Changing an antibody Fv against Spt4, one design at a time

The target is Spt4, a small transcription elongation factor. Its site here is an exposed, largely hydrophobic strand, with a short helix and charged loops nearby.

Target sequence: MAAKKPSACGECHLVLADGVDQCPRHPSSRVSSDWNGYVIIMQPNRSEIAKRLQVELPGKYALKVNIN

Starting Fv: VH: QVQLVQSGAEVKKPGSSVKVSCKASGGSISNYFISWVRQAPGQGLEWMGWILSMKRATNYAQKFQGRVIITADESSNTAYMELNSLKSEDTAVYYCAKLLQDKDENGFLRLVAAFDIWGQGTMVTVSS VL: DIVLTQTPLSLPVSLGDQASISCRSSQSLVDIEGDNLLHWYLQKPGQSPKLLIYKASNRFSGVPDRFSGSGSGTDFTLKISRVEAEDLGVYFCSQGFDLDSITFGAGTKLELK

Modelled complex:
Amino acid sequence: MAAKKPSACGECHLVLADGVDQCPRHPSSRVSSDWNGYVIIMQPNRSEIAKRLQVELPGKYALKVNIN
Amino acid sequence: QVQLVQSGAEVKKPGSSVKVSCKASGGSISNYFISWVRQAPGQGLEWMGWILSMKRATNYAQKFQGRVIITADESSNTAYMELNSLKSEDTAVYYCAKLLQDKDENGFLRLVAAFDIWGQGTMVTVSS
Amino acid sequence: DIVLTQTPLSLPVSLGDQASISCRSSQSLVDIEGDNLLHWYLQKPGQSPKLLIYKASNRFSGVPDRFSGSGSGTDFTLKISRVEAEDLGVYFCSQGFDLDSITFGAGTKLELK
């Protein structure tokens, strides 16, 4: 009935596919479904937000990820 | 509803600086990307940069890198744009504008470089 | 930088006419989810620009349904099905991949014949 909110990586903020509970780049990092806002980054080497998040790959990235 | 109100018109000499304010109401500036866009008389629109104050992140257009400083003061809910080393070519109306937070089909908010709320504009005239 | 080319630069109309404005991008504006990141604004004399259409075809809140956007990739069109006096002004397209290097078209002035 209620759809699960996808998780995001607590380290790189990557928004994961539905049902995925482990970040492919940071397998030991915590993930969370408690995240807000996102950007889609096409050219991370030119993106100020990508620099802040320290990401090098295109993708969908959460702005805030809360890890409890 | 969000509103952006800017400081009044300014007349400046070449070589000086100007600092334009943009006060938000109806929402916290910390939640927004605030962008600055200018328009010379009879000309088109030119993006200068943006700030996201909650991440302390800025991004400047290459043309203005080194001359523009965009800041925000969360306690006064106000963004600022400072342009240094003014030239006559900098005569323009300066706008602040908020980036759209677009709710997708699943209810998540995507940041999109569309400007949904604009300030009223601040005329800056640079003349000798 | 991505260059946006608008045509025509001036569009004389009579009230009640259909109007069509083109915006062509120097490169594709499609993102990894298939959205076209092209936006349209109207600026009336003495006023700030106002958002009309975002992501090529989505009408912004409060925008009348006589405005429609279409196109994909590099070619985009804004249409007004029946021009009213309040629609007169300058129309701009814009883009901003990765929230970076945001650019605008030169504008199309919609004016009475």

Numbering runs sequentially along each chain. Every structure and effect below is computed, with outcomes taken from a prediction model's rating of the interface and nothing measured. Each design is compared with the parent sequence, meaning the best one so far.

The first design, heavy-chain R110F with light-chain D98M, scores far below the parent sequence. Arg110 in CDR-H3 lay against the target's Tyr38 and Ile40, and Asp98 in CDR-L3 hydrogen bonded to the backbone of Met42 and Gln43. With both charges replaced by hydrophobic groups, the model cannot place the Fv reliably, so neither change can be singled out.

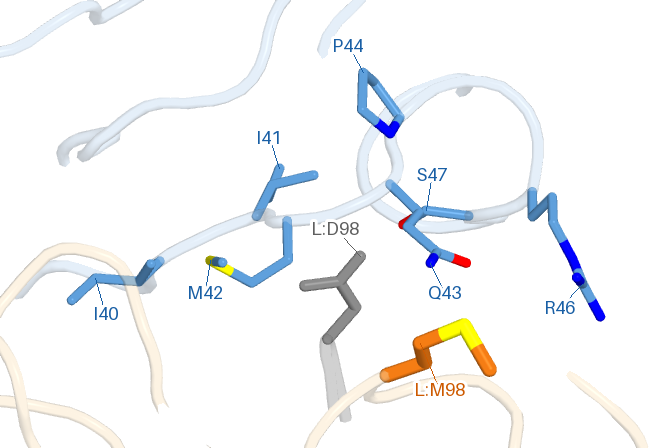
Light-chain D98M near target Met42 and Gln43, with the old side chain gray, the new one orange and target residues blue. In every panel, a dashed line is a polar contact in that particular model; a bond that most other predictions lack is treated as absent in the text.

With light-chain D31F/I32Q, predicted affinity decreases sharply. Both CDR-L1 residues rested on the target's Met42, and Ile32 also covered Ile40 and Gly59. The new binding mode is too uncertain to read, though a polar glutamine plausibly suits that greasy patch poorly.

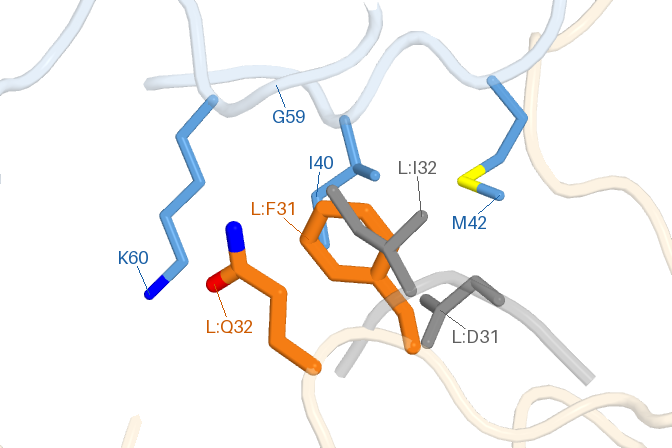
Light-chain D31F/I32Q beside target Ile40, Met42, Gly59 and Lys60.

Heavy-chain F108Q scores level with the parent sequence. Glutamine gives up the target's Pro6 but still reaches Lys5, Trp35 and Tyr38, so this CDR-H3 position seems not to need an aromatic ring.

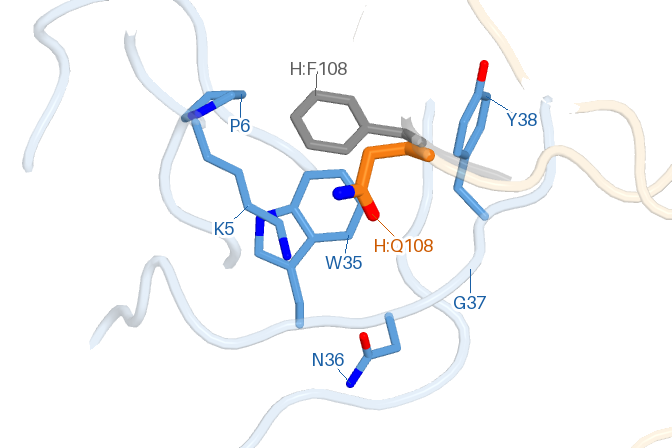
Heavy-chain F108Q with target Lys5, Pro6, Trp35 and Tyr38.

Heavy-chain M54V/L111Q is expected to be a stronger binder and becomes the parent sequence. In CDR-H2, Val54 loses methionine's contact with the target's Lys64. Gln111 keeps leucine's backbone pairing with Tyr38 and its contact with Leu63, and adds Val39. A closer fit along the strand may help, but the changes are not tested separately.

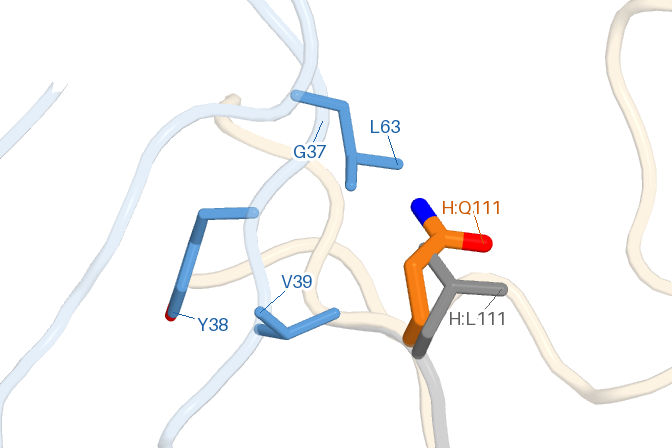
Heavy-chain L111Q beside target Tyr38, Val39 and Leu63.

Predicted affinity is lower for heavy-chain F108G/L109G. Gly109 still pairs with the target's Tyr38 backbone, and Gly108 gains a backbone hydrogen bond to Gly37, but the packing around Trp35 and Tyr38 disappears. Adjacent glycines probably also make the loop more flexible and costlier to order.

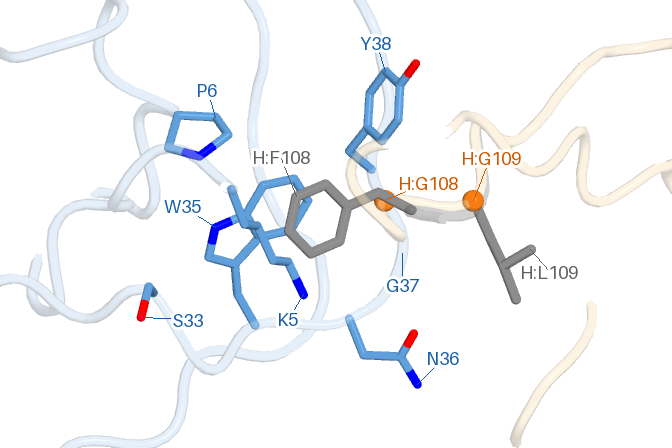
Heavy-chain F108G/L109G along target Trp35, Gly37 and Tyr38.

Heavy-chain W50G/L109V leaves predicted affinity about unchanged. Removing Trp50 takes its ring off the target's Ile49, but heavy-chain Leu52 now touches that residue, which may compensate. Val109 holds the same backbone bond to Tyr38, an interaction that does not require leucine.

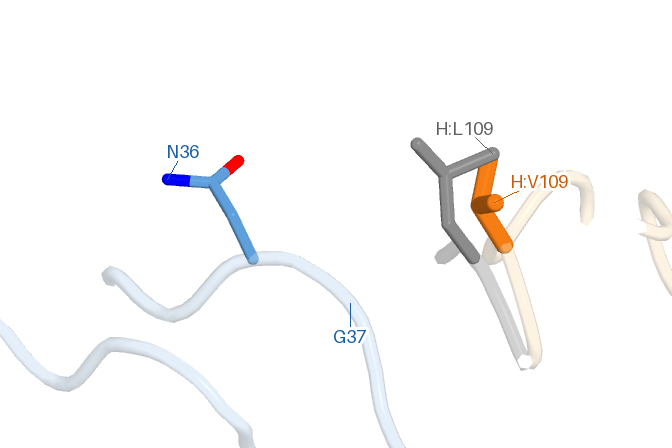
Heavy-chain L109V near target Asn36 and Gly37.

Heavy-chain G107D with light-chain L99F scores much like the parent sequence. Position 107 only grazes the target's Asn36 before and after, and phenylalanine sits on Val39 as leucine did. The larger side chain fits without finding a new partner.

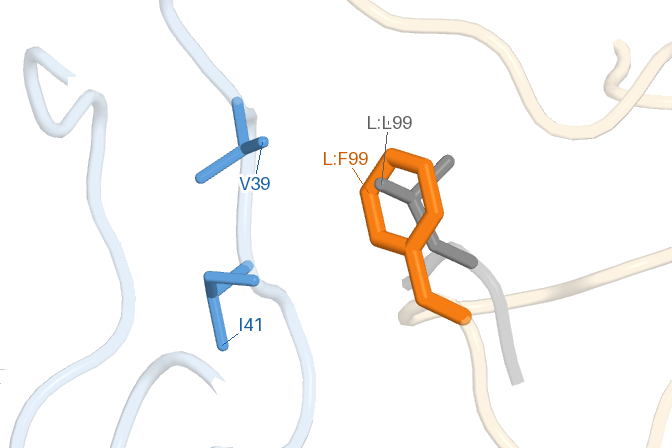
Light-chain L99F next to target Val39 and Ile41.

With heavy-chain R110K, predicted affinity increases, and the change is carried forward. Lysine stays on the target's Tyr38 and lets go of Ile40, while light-chain Glu33 gains a hydrogen bond and packing with Tyr38. The slimmer side chain may leave room for that glutamate while preserving the positive charge.

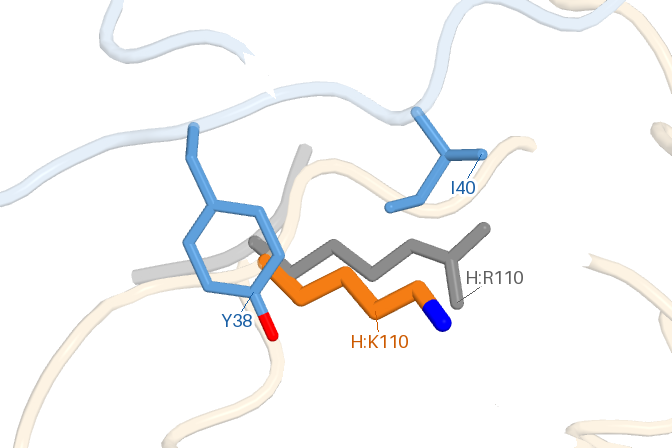
Heavy-chain R110K with target Tyr38 and Ile40.

Light-chain D31Y/D100E is expected to be a much weaker binder. Tyr31 adds a hydrogen bond to the target's Ile40 backbone, and Glu100 adds bonds to Ser47 and the Glu48 backbone. However, light-chain Glu33 loses its bond to Tyr38 and Ile32 leaves Gly59. The extra bulk may displace CDR-L1, though the contacts hardly explain so large a drop.

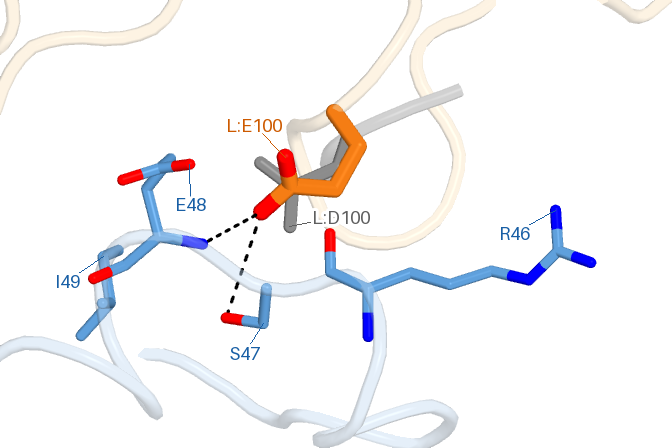
Light-chain D100E beside target Arg46, Ser47 and Glu48.

Heavy-chain K55L/F108S scores above the parent sequence and replaces it. Lys55 hydrogen bonded to the target's Leu63 backbone, whereas leucine packs against both Ile49 and Leu63, a natural match for these hydrophobic side chains. Ser108 covers less than phenylalanine but stays on Trp35 and Tyr38. Either change could supply the gain.

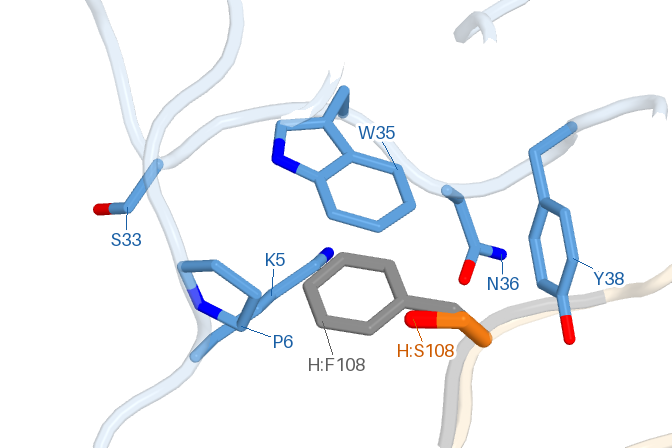
Heavy-chain F108S near target Lys5, Pro6, Trp35 and Tyr38.

For heavy-chain D104L/K110P, predicted affinity is far lower. Leucine cannot make Asp104's hydrogen bond to the target's Tyr38, and proline hardly reaches the ring that lysine lay against. Heavy-chain Leu109 also loses its backbone bond to Asn36, suggesting that proline distorts the pairing with the target.

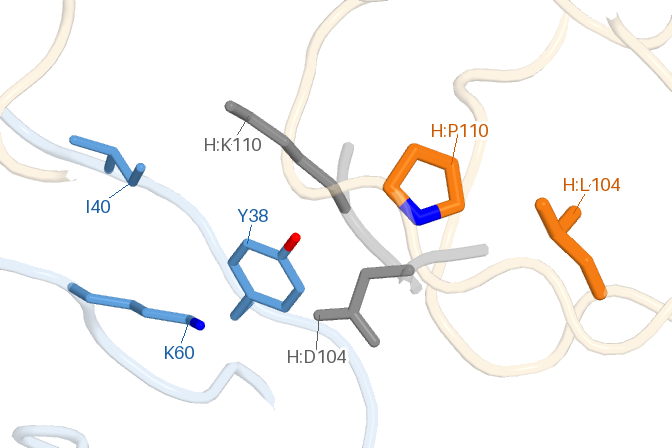
Heavy-chain D104L/K110P around target Tyr38, Ile40 and Lys60.

Heavy-chain N106Y with light-chain L99Y scores on a par with the parent sequence. Asn106 merely brushed the target's Pro6, while tyrosine spreads over Ala3 to Pro6. Tyr99 keeps Val39 and adds Ile49 and a bond to the Ile40 backbone, as heavy-chain Leu55 loses Ile49. More contact brings no net benefit, perhaps because some is traded and some lies on a possibly mobile terminus.

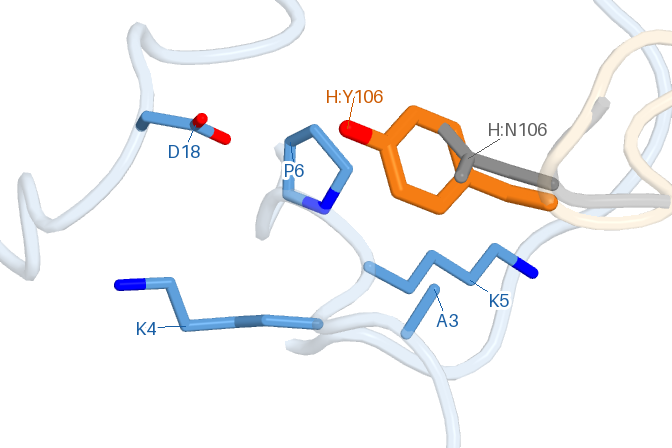
Heavy-chain N106Y alongside target Ala3, Lys4, Lys5 and Pro6.

Light-chain D98Q decreases predicted affinity. Aspartate accepted a hydrogen bond from the target's Gln43 backbone, while the longer, neutral glutamine only skims Gln43 and Arg46. Neighbouring Leu99 also comes off Val39, so CDR-L3 appears to lose an anchor and get nothing in return.

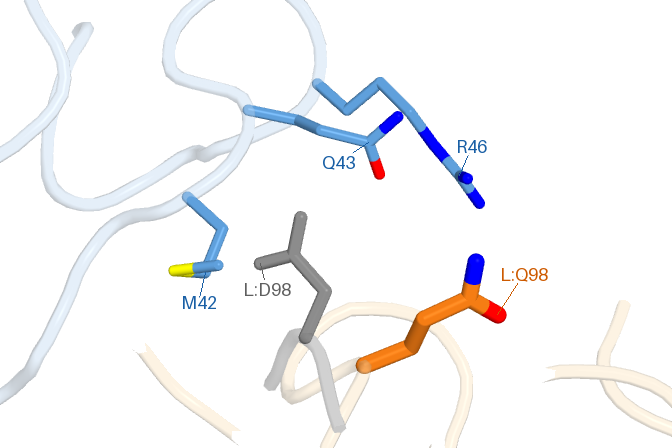
Light-chain D98Q near target Met42, Gln43 and Arg46.

Light-chain D31T scores below the parent sequence. Both side chains make only glancing contact with the target's Ile40 and Met42, but light-chain Glu33 again loses its hydrogen bond to Tyr38. Asp31 may matter indirectly, by holding CDR-L1 in shape.

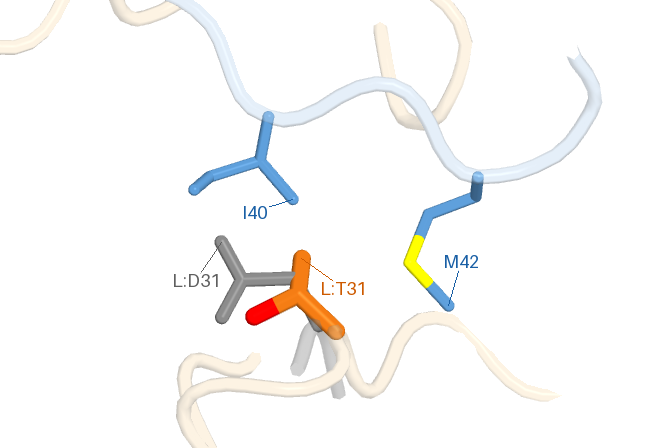
Light-chain D31T beside target Ile40 and Met42.

Predicted affinity decreases steeply with heavy-chain G107S and light-chain L99P. Ser107 has no lasting contact where glycine grazed the target's Asn36, and heavy-chain Leu109 loses its hold on that residue. Proline abandons Val39. Since designs with aspartate at 107 or aromatics at 99 hold level, proline is the likelier cause, though it is not isolated.

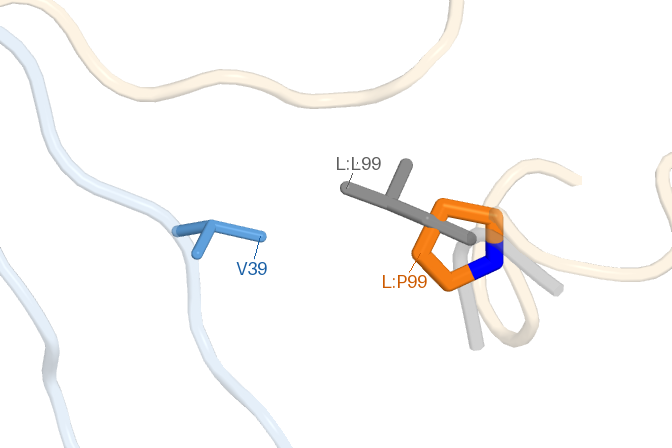
Light-chain L99P next to target Val39.

Heavy-chain R56E with light-chain D98F makes little difference to predicted affinity. Position 56 bonds to the target's Arg52 through its backbone, so that contact survives the charge reversal. Phe98 trades the bond to Gln43 for packing on Met42 and Gln43, which may repay the loss in a way glutamine does not.

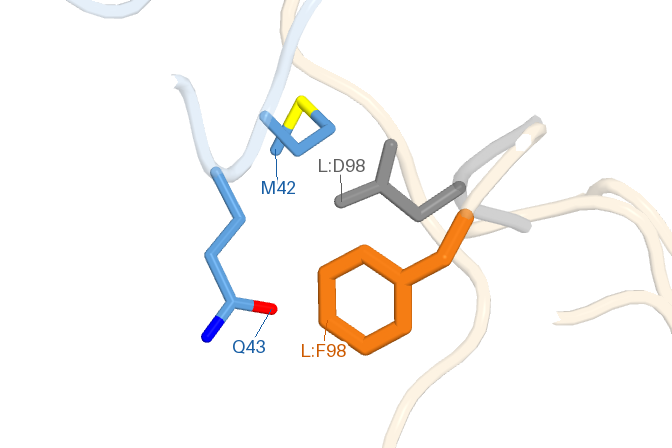
Light-chain D98F with target Met42 and Gln43.

Heavy-chain S108Q/K110M is expected to be a weaker binder. Gln108 touches the target's Trp35 and Tyr38 as serine did, and Met110 keeps Tyr38 and adds Ile40. Yet light-chain Glu33 loses its bond to Tyr38, and heavy-chain Leu109 its bond to Asn36. Glutamine at 108 was neutral earlier, which points tentatively to the missing charge at 110.

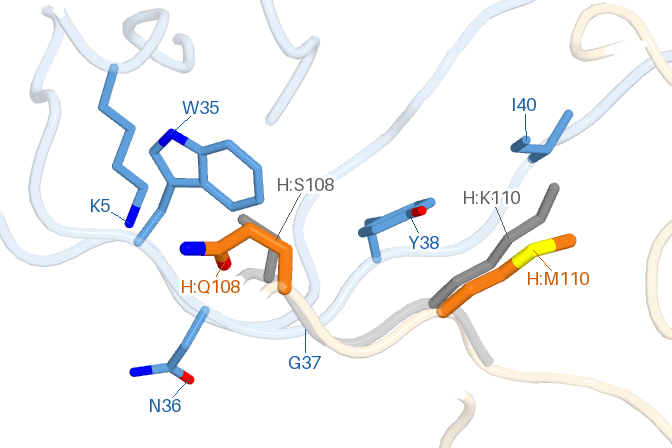
Heavy-chain S108Q/K110M along target Trp35, Asn36, Tyr38 and Ile40.

The best design overall carries heavy-chain M54V/K55L/F108S/R110K/L111Q with the light chain unchanged. It scores far above the starting Fv, and its interface is predicted with confidence.

Final Fv: VH: QVQLVQSGAEVKKPGSSVKVSCKASGGSISNYFISWVRQAPGQGLEWMGWILSVLRATNYAQKFQGRVIITADESSNTAYMELNSLKSEDTAVYYCAKLLQDKDENGSLKQVAAFDIWGQGTMVTVSS VL: DIVLTQTPLSLPVSLGDQASISCRSSQSLVDIEGDNLLHWYLQKPGQSPKLLIYKASNRFSGVPDRFSGSGSGTDFTLKISRVEAEDLGVYFCSQGFDLDSITFGAGTKLELK

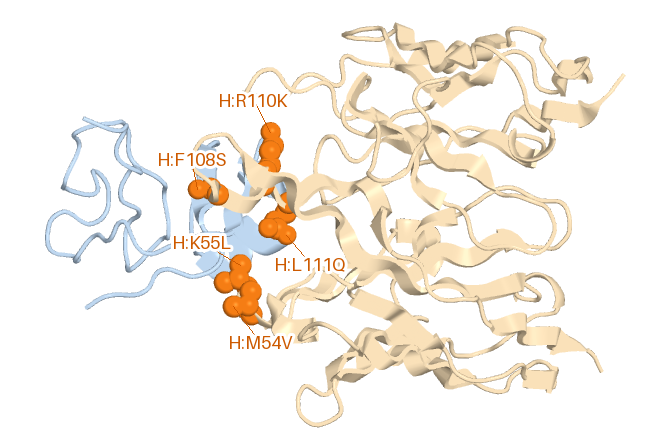
The final complex, with the target pale blue, the binder pale orange and the changed side chains as orange spheres.

The predictions favor a binder built around the target's Tyr38. Heavy-chain 109 and 111 pair with its backbone, while heavy-chain Asp104 and light-chain Glu33 hydrogen bond to it, and Glu33 also forms a salt bridge with Lys60. At heavy-chain 110, lysine beats arginine in the clearest isolated gain. Serine suffices at 108, and glutamine fits at 111.

Around that core, the modelled interface favors hydrophobic side chains: heavy-chain Leu55 on the target's Ile49 and Leu63, light-chain Ile32 on Ile40 and Met42, and leucine or an aromatic at light-chain 99 on Val39. Aspartate is worth keeping at light-chain 31 and is preferred to glutamine at 98.

The designs to avoid, by these predictions, are those with proline at heavy-chain 110 or light-chain 99, glycines at both heavy-chain 108 and 109, an uncharged heavy-chain 110 or an aromatic at light-chain 31, bearing in mind that each appears only in combination. Extra contacts seem to be worth little when they cost the hydrogen bonds around the target's Tyr38.